# Antibody substitutions against SarZ

A loop glutamate juts into the antibody-facing site of the target, the HTH-type transcriptional regulator SarZ from Eubacteriales. Nearby helices supply much of the remaining surface. All structures and effects described here come from computer prediction, not measurement.

Target: MDYKELAEEYLMIRAQLLKVPASQQVTKLVKGELFVLNYLATHEKAVYPKDLSKEMVVSTARIAVILNQMEDKKWITRTADTEDNRQILVALTEEGHRVIEQQREKIIHAVVQMFEKLGPEDAAEFIRIQRKIVENR

Starting antibody Fv: VH: QVQLVQSGAEVKKPGASVKVSCKASGYTFTLYPIHWVRQAPGQGLEWMGYIDPFTGETKYNEKFKGKATMTSDTSASTAYMELSSLRSDDTAVYYCARREFFSRALAYWGQGTTVTVSS VL: DIVMTQSPSTLSASVGDRVTITCKASQSVIRNLAWYQQKPGKAPKLLISDASKLQSGVPSRFSGSGSGTEFTLTISSLQPDDFATYFCQQNIPEPRTFGQGTKLEIK

Modelled complex:
């Protein structure tokens, strides 16, 4: 067994995964406005722009642009924090909630279709291997 | 088949402590925080806080700070809640719970652990 | 802390009745509200998330509505299995708080 050869094959396969519909849908959640919507919908604590900059690994200037666009679409609100006037709380609106729910349903549908093509045994094995990677971090 | 299975009922005297366990199965334990909720006899529900097994971070309802300590053991897929310096008003059923994928709502619940504190 | 106030505290109804339970928040929680059903000796069961989204496996006779400070749980045609206590819960901001409960009893 040569781990270098497996790594090379893995990198070539990952390049091809960019064309797989389920992979494209999942990628929508890892950046941009959809990342922010999803983070706000499920994150356990109050969210500030600095938290988003850190989680997305982007500049605060970039976060400001994203948040301006989302506020213009009425997906979020920004309000002064009652505990610290210099901090701005970011929260979803009702419209923001609706948008992310619709998008998450589309993404789940695409992933389900991919798993159906793999079949139950291969889909379960895929999840088992992904879990092992996370557990060995 | 997400399941949360809790440890059995406990009877304690005032001043003692108790540690309730919540063993998770049917999902990857580190993906979701485990919440704790209490219900005193004949009373409503009270949210106590959560632990995030991935990071080890906890959040406590201020009412339970100093009373409850939440921990987890990722190798055992188990969350724990310890109650210290027990008093008779700590008598309650204690539940663990996990949110659903799409929302913060608590979709999966343990069966509950009755803790009785009596002299 | 946000106070969640349910009304009525106790409701007597017959099989087949349409019932409504209301939940009022002391300040806006937008749509961050869930409804739970609890039977004696059992854990709560999630019925509704995000004010109106029906949980999988929950009968369609259950529905939720409202936003901001006022929310309603409706059972369109009461069944024997529905006699239980119902709780609303807001889940942002922290601490999460439950309503005091509404006991639905057979008339």
């Amino acid at each position: 067994m040569d781990y270098k050869e497996l790594a090379e094959e893995y990198l070539m396969i990952r390049a091809q995964l960019l064309k797989v519909p389920a992979s494209q849908q999942v990628t929508k959640l890892v950046k941009g406005e959809l990342f922010v919507l999803n983070y706000l919908a499920t994150h356990e604590k109050a969210v500030y722009p600095k938290d988003l900059s850190k989680e997305m690994v982007v500049s605060t200037a970039r976060i400001a642009v994203i948040l301006n666009q989302m506020e213009d679409k009425k997906w979020i609100t920004r309000t002064a924090d009652t505990e610290d006037n210099r901090q701005i709380l970011v929260a979803l609106t009702e419209e923001g909630h609706r948008v992310i729910e619709q998008q998450r349903e589309k993404i789940i549908h695409a992933v389900v279709q991919m798993f159906e093509k793999l079949g139950p045994e291969d889909a379960a094995e895929f999840i088992r291997i992904q879990r092992k990677i996370v557990e060995n971090r | 088949q997400v399941q949360l299975v809790q440890s059995g009922a406990e009877v304690k005297k005032p001043g003692a402590s108790v540690k309730v366990s919540c063993k998770a199965s049917g999902y990857t334990f580190t993906l979701y925080p485990i919440h704790w909720v209490r219900q005193a006899p004949g009373q409503g529900l009270e949210w106590m806080g959560y632990i995030d097994p991935f990071t080890g971070e906890t959040k406590y309802n201020e009412k339970f700070k100093g009373k409850a300590t939440m921990t987890s053991d990722t190798s055992a897929s188990t969350a724990y809640m310890e109650l210290s310096s027990l008093r008779s008003d700590d008598t309650a059923v204690y539940y663990c719970a996990r949110r659903e994928f799409f929302s913060r709502a608590l979709a999966y619940w343990g069966q509950g652990t009755t803790v009785t504190v009596s002299s | 802390d946000i106070v969640m106030t349910q009304s009525p505290s106790t409701l007597s109804a017959s099989v087949g009745d349409r019932v409504t339970i209301t939940c009022k928040a002391s300040q806006s929680v937008i749509r961050n509200l869930a409804w739970y059903q609890q039977k004696p000796g059992k854990a709560p069961k999630l019925l509704i998330s995000d004010a109106s989204k029906l949980q999988s496996g929950v009968p369609s006779r259950f529905s939720g509505s409202g936003s901001g400070t006022e929310f309603t749980l409706t059972i369109s045609s009461l069944q024997p299995d529905d006699f239980a206590t119902y709780f609303c819960q807001q889940n942002i901001p922290e601490p999460r708080t439950f309503g005091q409960g509404t006991k639905l009893e057979i008339k």

Numbering runs sequentially along each chain rather than following an antibody scheme, and the loop glutamate is target E44. Each variant is built on and compared with the reference, the best design so far.

## Heavy-chain P33 to Q

Problem: Heavy-chain P33, in CDR-H1, rests against target E44. What does P to Q at position 33 do?

Solution: The variant is predicted to bind worse and is dropped. No reliable pose emerges, so contacts cannot explain the loss.

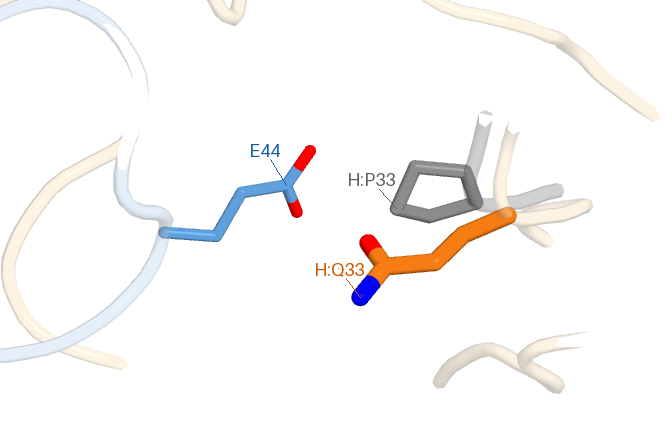
Heavy-chain P to Q at position 33 near target E44, with the old side chain gray, the new orange and target residues blue. Only one of the repeated predictions is pictured each time, with dashes for its possible hydrogen bonds; the discussion ignores those that don't recur across predictions.

## Heavy-chain R104 to T

Problem: Heavy-chain R104, in CDR-H3, hydrogen-bonds to the target backbone at L40 and H43. How does R to T at position 104 fare?

Solution: Computed binding goes down, and arginine stays. The complex is uncertain, but threonine is probably too short to reach the same backbone atoms.

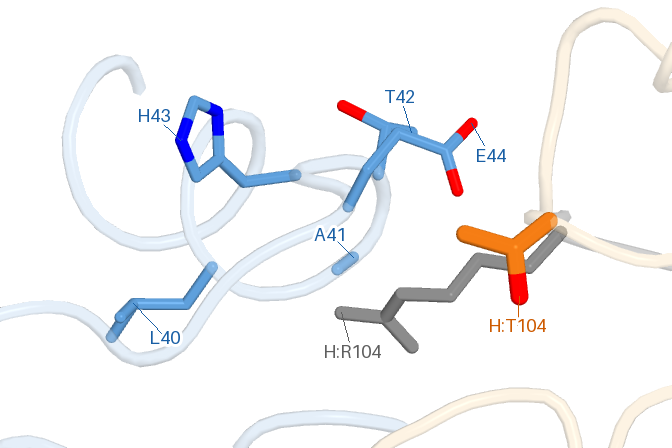
Heavy-chain R to T at position 104, with target L40 through E44.

## Heavy-chain F54 to E and light-chain K53 to I

Problem: Heavy-chain F54 (CDR-H2) lies against target R137 and hydrogen-bonds to it through its own backbone. Light-chain K53 (CDR-L2) grazes target E101. What follows from F to E at position 54 with K to I at position 53?

Solution: Predicted binding is improved, making this the reference. Heavy-chain E54 forms a salt bridge with target R137, while light-chain I53 and R31 settle against target E101 and H97, respectively. Heavy-chain R99 loses its salt bridge to target E44. Charge pairing and packing may both help, but neither substitution is tested alone.

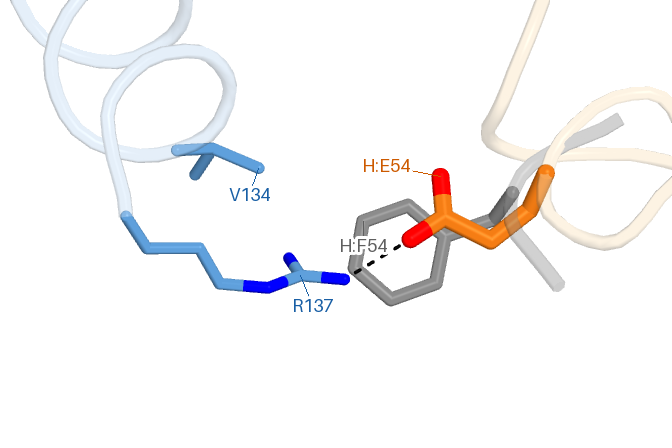
Heavy-chain F to E at position 54, with target V134 and R137.

## Heavy-chain T28 to I

Problem: Heavy-chain T28, in CDR-H1, touches and hydrogen-bonds to target R131. What happens with T to I at position 28?

Solution: The modelled interaction gets stronger, and the substitution is kept. Isoleucine contacts target R131 and V134, and heavy-chain E57 now presses on target K45. Nonpolar contact along this helix seems to outweigh the lost hydrogen bond.

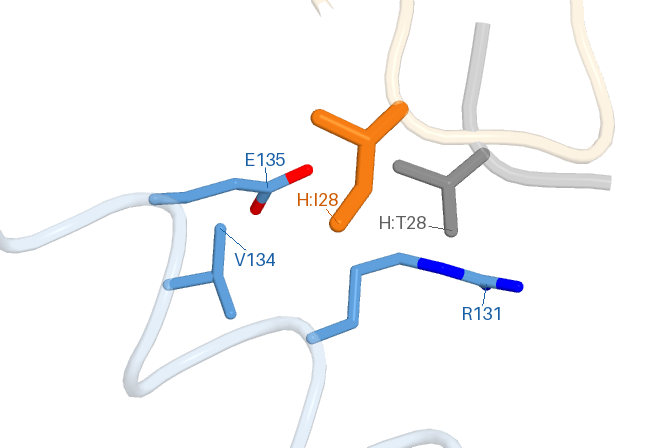
Heavy-chain T to I at position 28, with target R131, V134 and E135.

## Light-chain E94 to G

Problem: Light-chain E94, in CDR-L3, only brushes target E44 and K45. What comes of E to G at position 94?

Solution: This variant is predicted to bind far better and becomes the reference. Glycine makes a backbone-to-backbone hydrogen bond with target E44, and light-chain P93 meets target K45. Heavy-chain R104 adds a bond to the target A41 backbone and contact with E44, though light-chain N32 loses its bond to target H97. Removing a negative side chain near target E44 plausibly lets the loops fit closer.

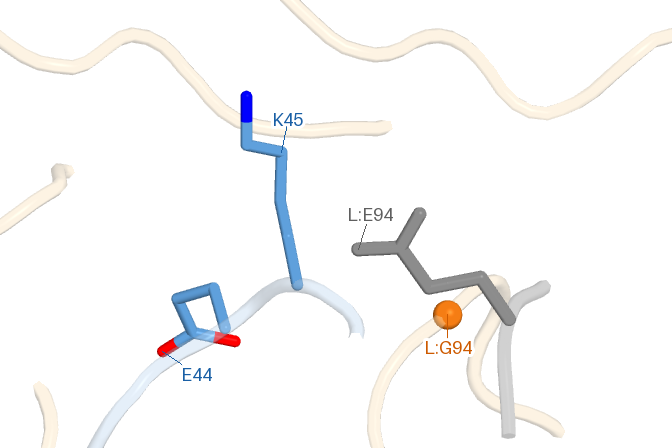
Light-chain E to G at position 94, with target E44 and K45.

## Heavy-chain E57 to H and light-chain N32 to L

Problem: Heavy-chain E57 (CDR-H2) touches target K45 and forms a salt bridge with it. Light-chain N32 (CDR-L1) skims target H97. How do E to H at position 57 and N to L at position 32 fare together?

Solution: Computed binding goes down sharply, so neither is kept. Histidine still touches target K45 and leucine contacts H97, but the salt bridge disappears, as does a hydrogen bond from light-chain S67 to target E94. The lost charge pair may matter, although either substitution could be responsible.

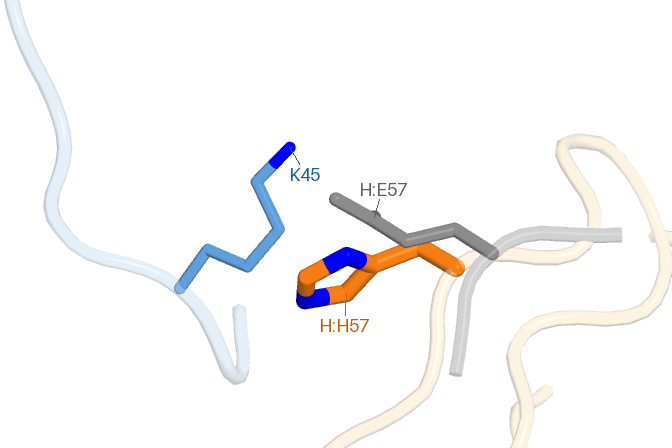
Heavy-chain E to H at position 57, with target K45.

## Heavy-chain R104 to H

Problem: Heavy-chain R104 now bonds to the target backbone at L40, A41 and H43, and leans on T42 and E44. What does R to H at position 104 do?

Solution: Predicted binding is reduced, and the reference stands. Histidine bonds to the backbone of target A41, T42 and H43 but misses L40 and E44. Arginine's reach and positive charge probably suit the carbonyls at this helix end better.

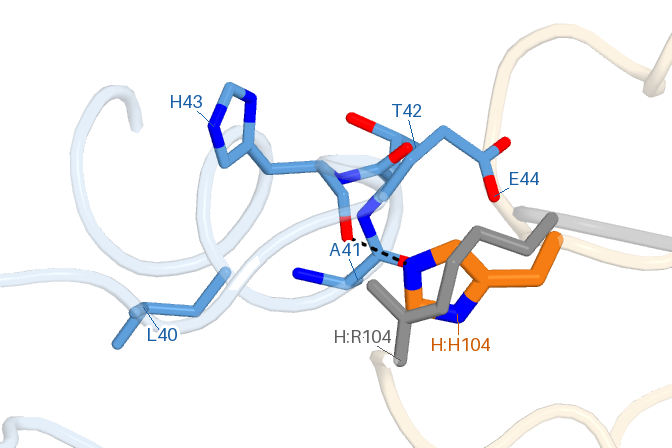
Heavy-chain R to H at position 104, with target L40 through E44.

## Light-chain D50 to F

Problem: Light-chain D50, in CDR-L2, forms a salt bridge with the target's own R104. What is the effect of D to F at position 50?

Solution: It is predicted to be harmful and is set aside. The ring lies against target H97, which apparently does not repay the lost salt bridge.

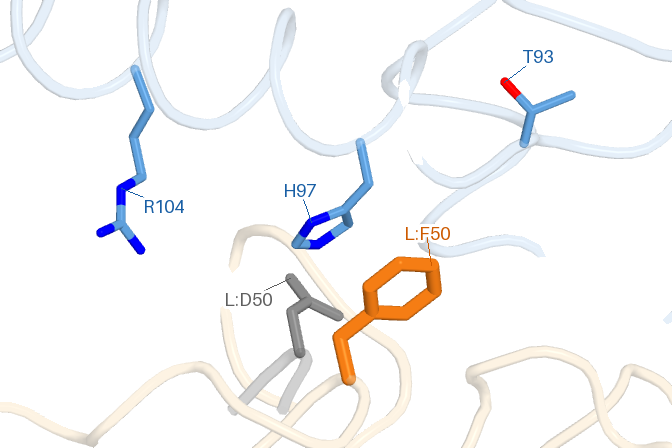
Light-chain D to F at position 50, with target T93, H97 and R104.

## Heavy-chain Y50 to K and R99 to S

Problem: Heavy-chain Y50 (CDR-H2) rests on target E44, and heavy-chain R99 (CDR-H3) on target T42. What follows from Y to K at position 50 with R to S at position 99?

Solution: The modelled interaction gets much weaker, and both are dropped. Lysine gains a salt bridge to target E44, but serine makes no lasting contact and heavy-chain H35 loses its hydrogen bond to that glutamate. The new charge pair seems unable to offset the losses.

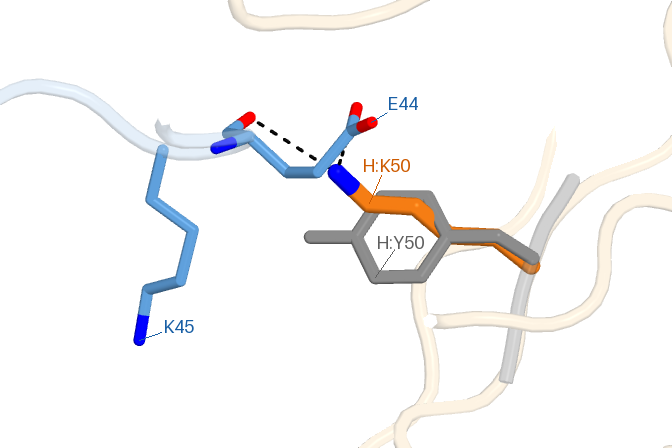
Heavy-chain Y to K at position 50, with target E44 and K45.

## Light-chain P93 to F

Problem: Light-chain P93, in CDR-L3, sits against target K45. How does P to F at position 93 fare?

Solution: The variant is predicted to bind far worse, so proline stays. Phenylalanine finds no stable partner, heavy-chain R104 loses its contacts with target A41 and E44, and light-chain I30 leaves target E94. Proline may hold its loop in a shape that supports these contacts.

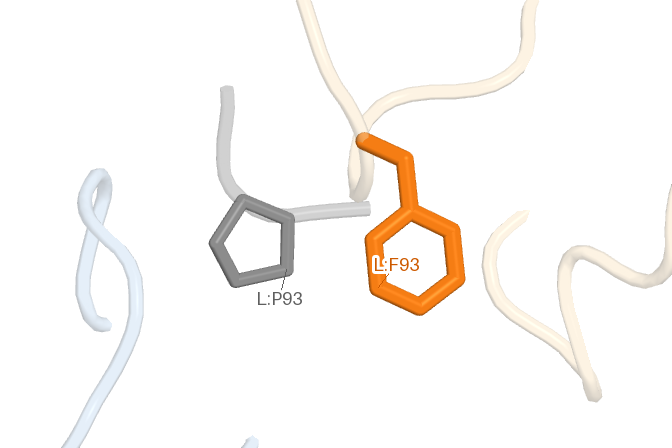
Light-chain P to F at position 93, with the old binder laid onto the new pose and no target residue near enough to draw.

## Light-chain P93 to D

Problem: Light-chain P93 contacts a positively charged residue, target K45. What does P to D at position 93 do?

Solution: Computed binding goes down, leaving the reference in place. Aspartate forms no steady contact, and heavy-chain R104 again loses target A41 and E44, despite new hydrogen bonds elsewhere. Loop shape appears to matter more here than complementary charge.

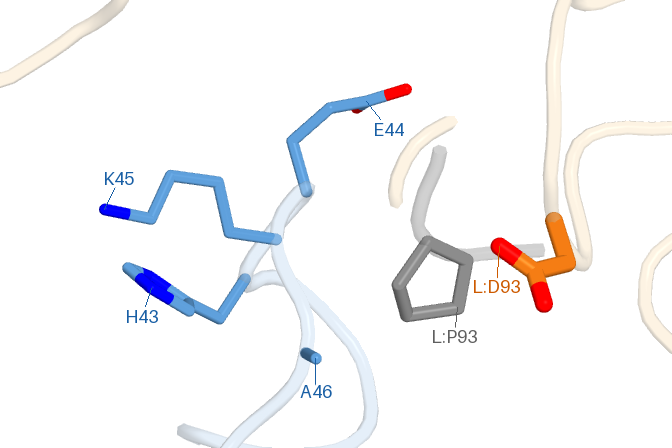
Light-chain P to D at position 93, with target H43 through A46.

## Light-chain N32 to V and G94 to Y

Problem: Light-chain N32 grazes target H97, and light-chain G94 shares a backbone hydrogen bond with target E44. What comes of N to V at position 32 with G to Y at position 94?

Solution: Predicted binding is reduced, and neither carries forward. Valine contacts target H97, and tyrosine touches and hydrogen-bonds to E44. Other contacts form too, but heavy-chain R104 loses target A41 and E44, and light-chain R31 loses target H97. Tyrosine may crowd the loop, though its effect cannot be separated from valine's.

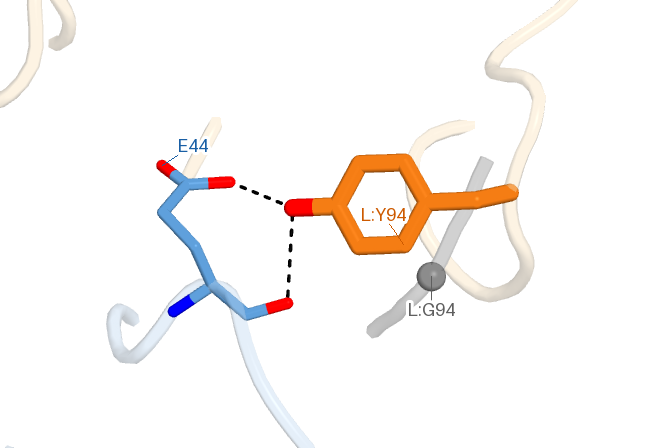
Light-chain G to Y at position 94, with target E44.

## Heavy-chain S103 to L

Problem: Heavy-chain S103, in CDR-H3, lightly touches target A41, T42 and R104. What happens with S to L at position 103?

Solution: Predicted binding is essentially unchanged, and the reference keeps serine. Leucine brushes the same residues, while light-chain D50 gains contact with target H97 and light-chain R31 loses its salt bridge to target E101. These shifts may roughly cancel.

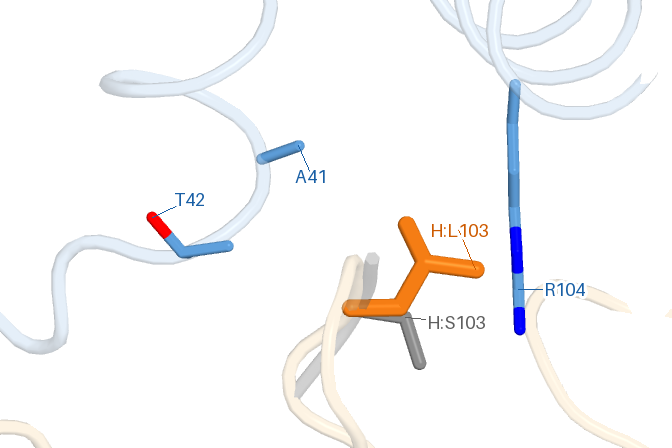
Heavy-chain S to L at position 103, with target A41, T42 and R104.

## Heavy-chain R104 to Q and light-chain R31 to Y

Problem: Heavy-chain R104 engages target L40 through E44. Light-chain R31 (CDR-L1) touches target E94 and H97 and pairs with E101. How do R to Q at position 104 and R to Y at position 31 fare?

Solution: Computed binding goes down steeply, and both arginines stay. The variant cannot be placed reliably on the target. Losing two positive side chains probably costs several polar bonds, but each one's share is unknown.

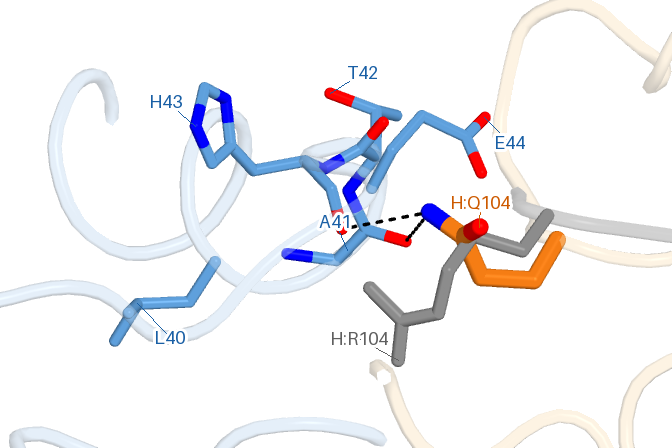
Heavy-chain R to Q at position 104, with target L40 through E44.

## Heavy-chain R99 to Y

Problem: Heavy-chain R99 leans on target T42. What does R to Y at position 99 do?

Solution: It is predicted to be very harmful and is discarded. Tyrosine scarcely reaches target E44, and the antibody shifts, breaking the bonds from heavy-chain H35 and E57 to target E44 and K45, respectively. A rigid ring may fit poorly where flexible arginine sits.

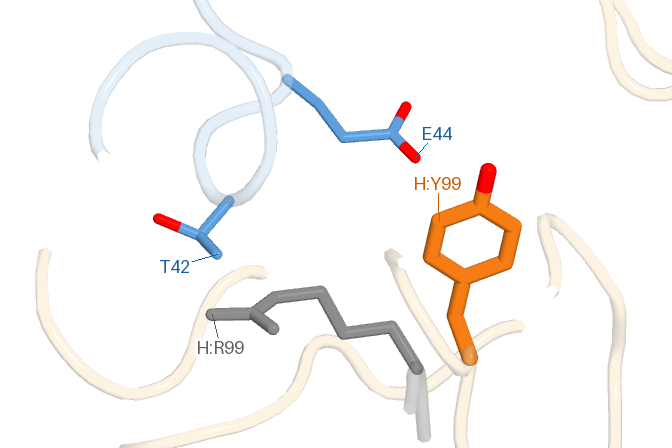
Heavy-chain R to Y at position 99, with target T42 and E44.

## Heavy-chain R99 to E

Problem: Heavy-chain R99 touches target T42 near E44. What follows from R to E at position 99?

Solution: The modelled interaction gets far weaker, and the reference holds. There is no dependable pose to inspect, but repulsion from target E44 is a plausible cause.

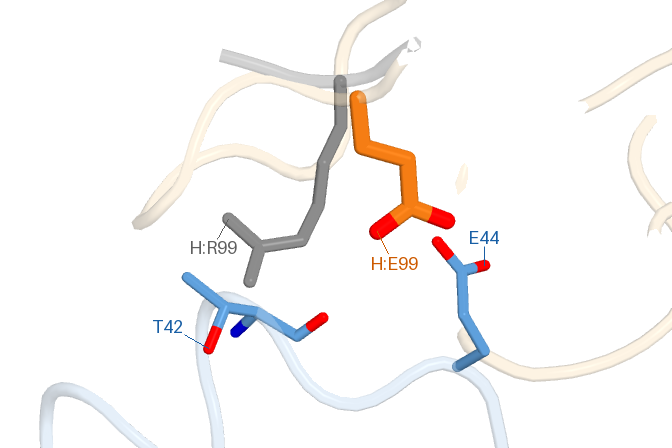
Heavy-chain R to E at position 99, laid onto the earlier design's pose, with target T42 and E44.

## Heavy-chain Y50 to A and R99 to Q

Problem: Heavy-chain Y50 and R99 contact target E44 and T42, respectively. What comes of Y to A at position 50 with R to Q at position 99?

Solution: Predicted binding is greatly reduced, and neither is kept. Glutamine bonds to the target T42 backbone, but alanine makes no lasting contact. Heavy-chain H35 loses its bond to target E44, and heavy-chain R104 its bond to target A41. Together, the substitutions likely loosen the fit around the target loop.

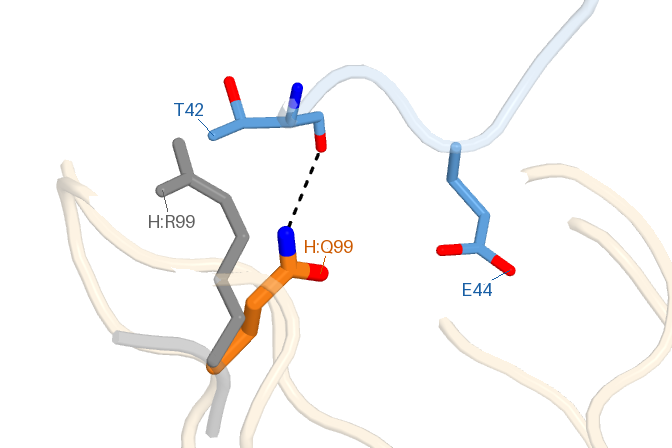
Heavy-chain R to Q at position 99, with target T42 and E44.

## The resulting design

The best design is predicted to bind far better than the start. It carries heavy-chain T to I at position 28 and F to E at position 54, plus light-chain K to I at position 53 and E to G at position 94.

Final antibody Fv: VH: QVQLVQSGAEVKKPGASVKVSCKASGYIFTLYPIHWVRQAPGQGLEWMGYIDPETGETKYNEKFKGKATMTSDTSASTAYMELSSLRSDDTAVYYCARREFFSRALAYWGQGTTVTVSS VL: DIVMTQSPSTLSASVGDRVTITCKASQSVIRNLAWYQQKPGKAPKLLISDASILQSGVPSRFSGSGSGTEFTLTISSLQPDDFATYFCQQNIPGPRTFGQGTKLEIK

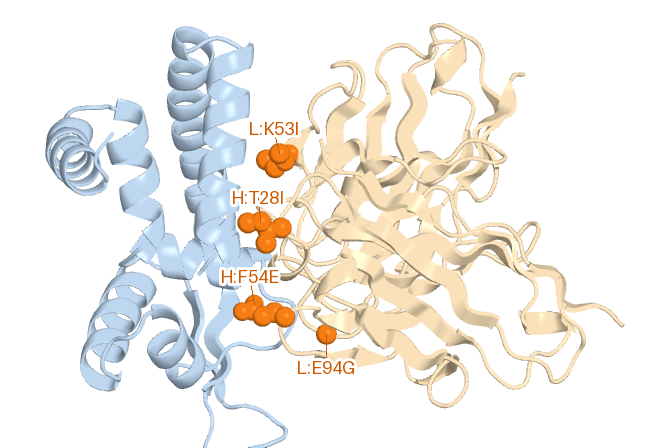
The whole final complex, with the target pale blue, the binder pale orange and side chains that differ from the start as orange spheres.

## What SarZ wants from a binder

The predictions favor a close fit around target E44, which is held by heavy-chain H35 and Y50, a salt bridge from light-chain R96, and the backbone of light-chain G94. Beside it, they favor long, positive arginines at heavy-chain positions 99 and 104, the latter bonding to the target backbone. Target K45 is met by rigid light-chain P93 and acidic heavy-chain E57.

Along the helices, the predictions favor nonpolar heavy-chain I28 against target R131 and V134, and acidic light-chain D50 opposite target R104. Light-chain R31 and I53 meet target E101. Light-chain I53 and heavy-chain E54 are supported only as a pair, and the latter's salt bridge is absent from the final model.

The predictions argue against shortening either heavy-chain arginine, placing a ring or an acid at heavy-chain position 99, replacing light-chain P93, or keeping glutamate at light-chain position 94. A new contact is not expected to help much if it disturbs those already surrounding the target's E44 loop.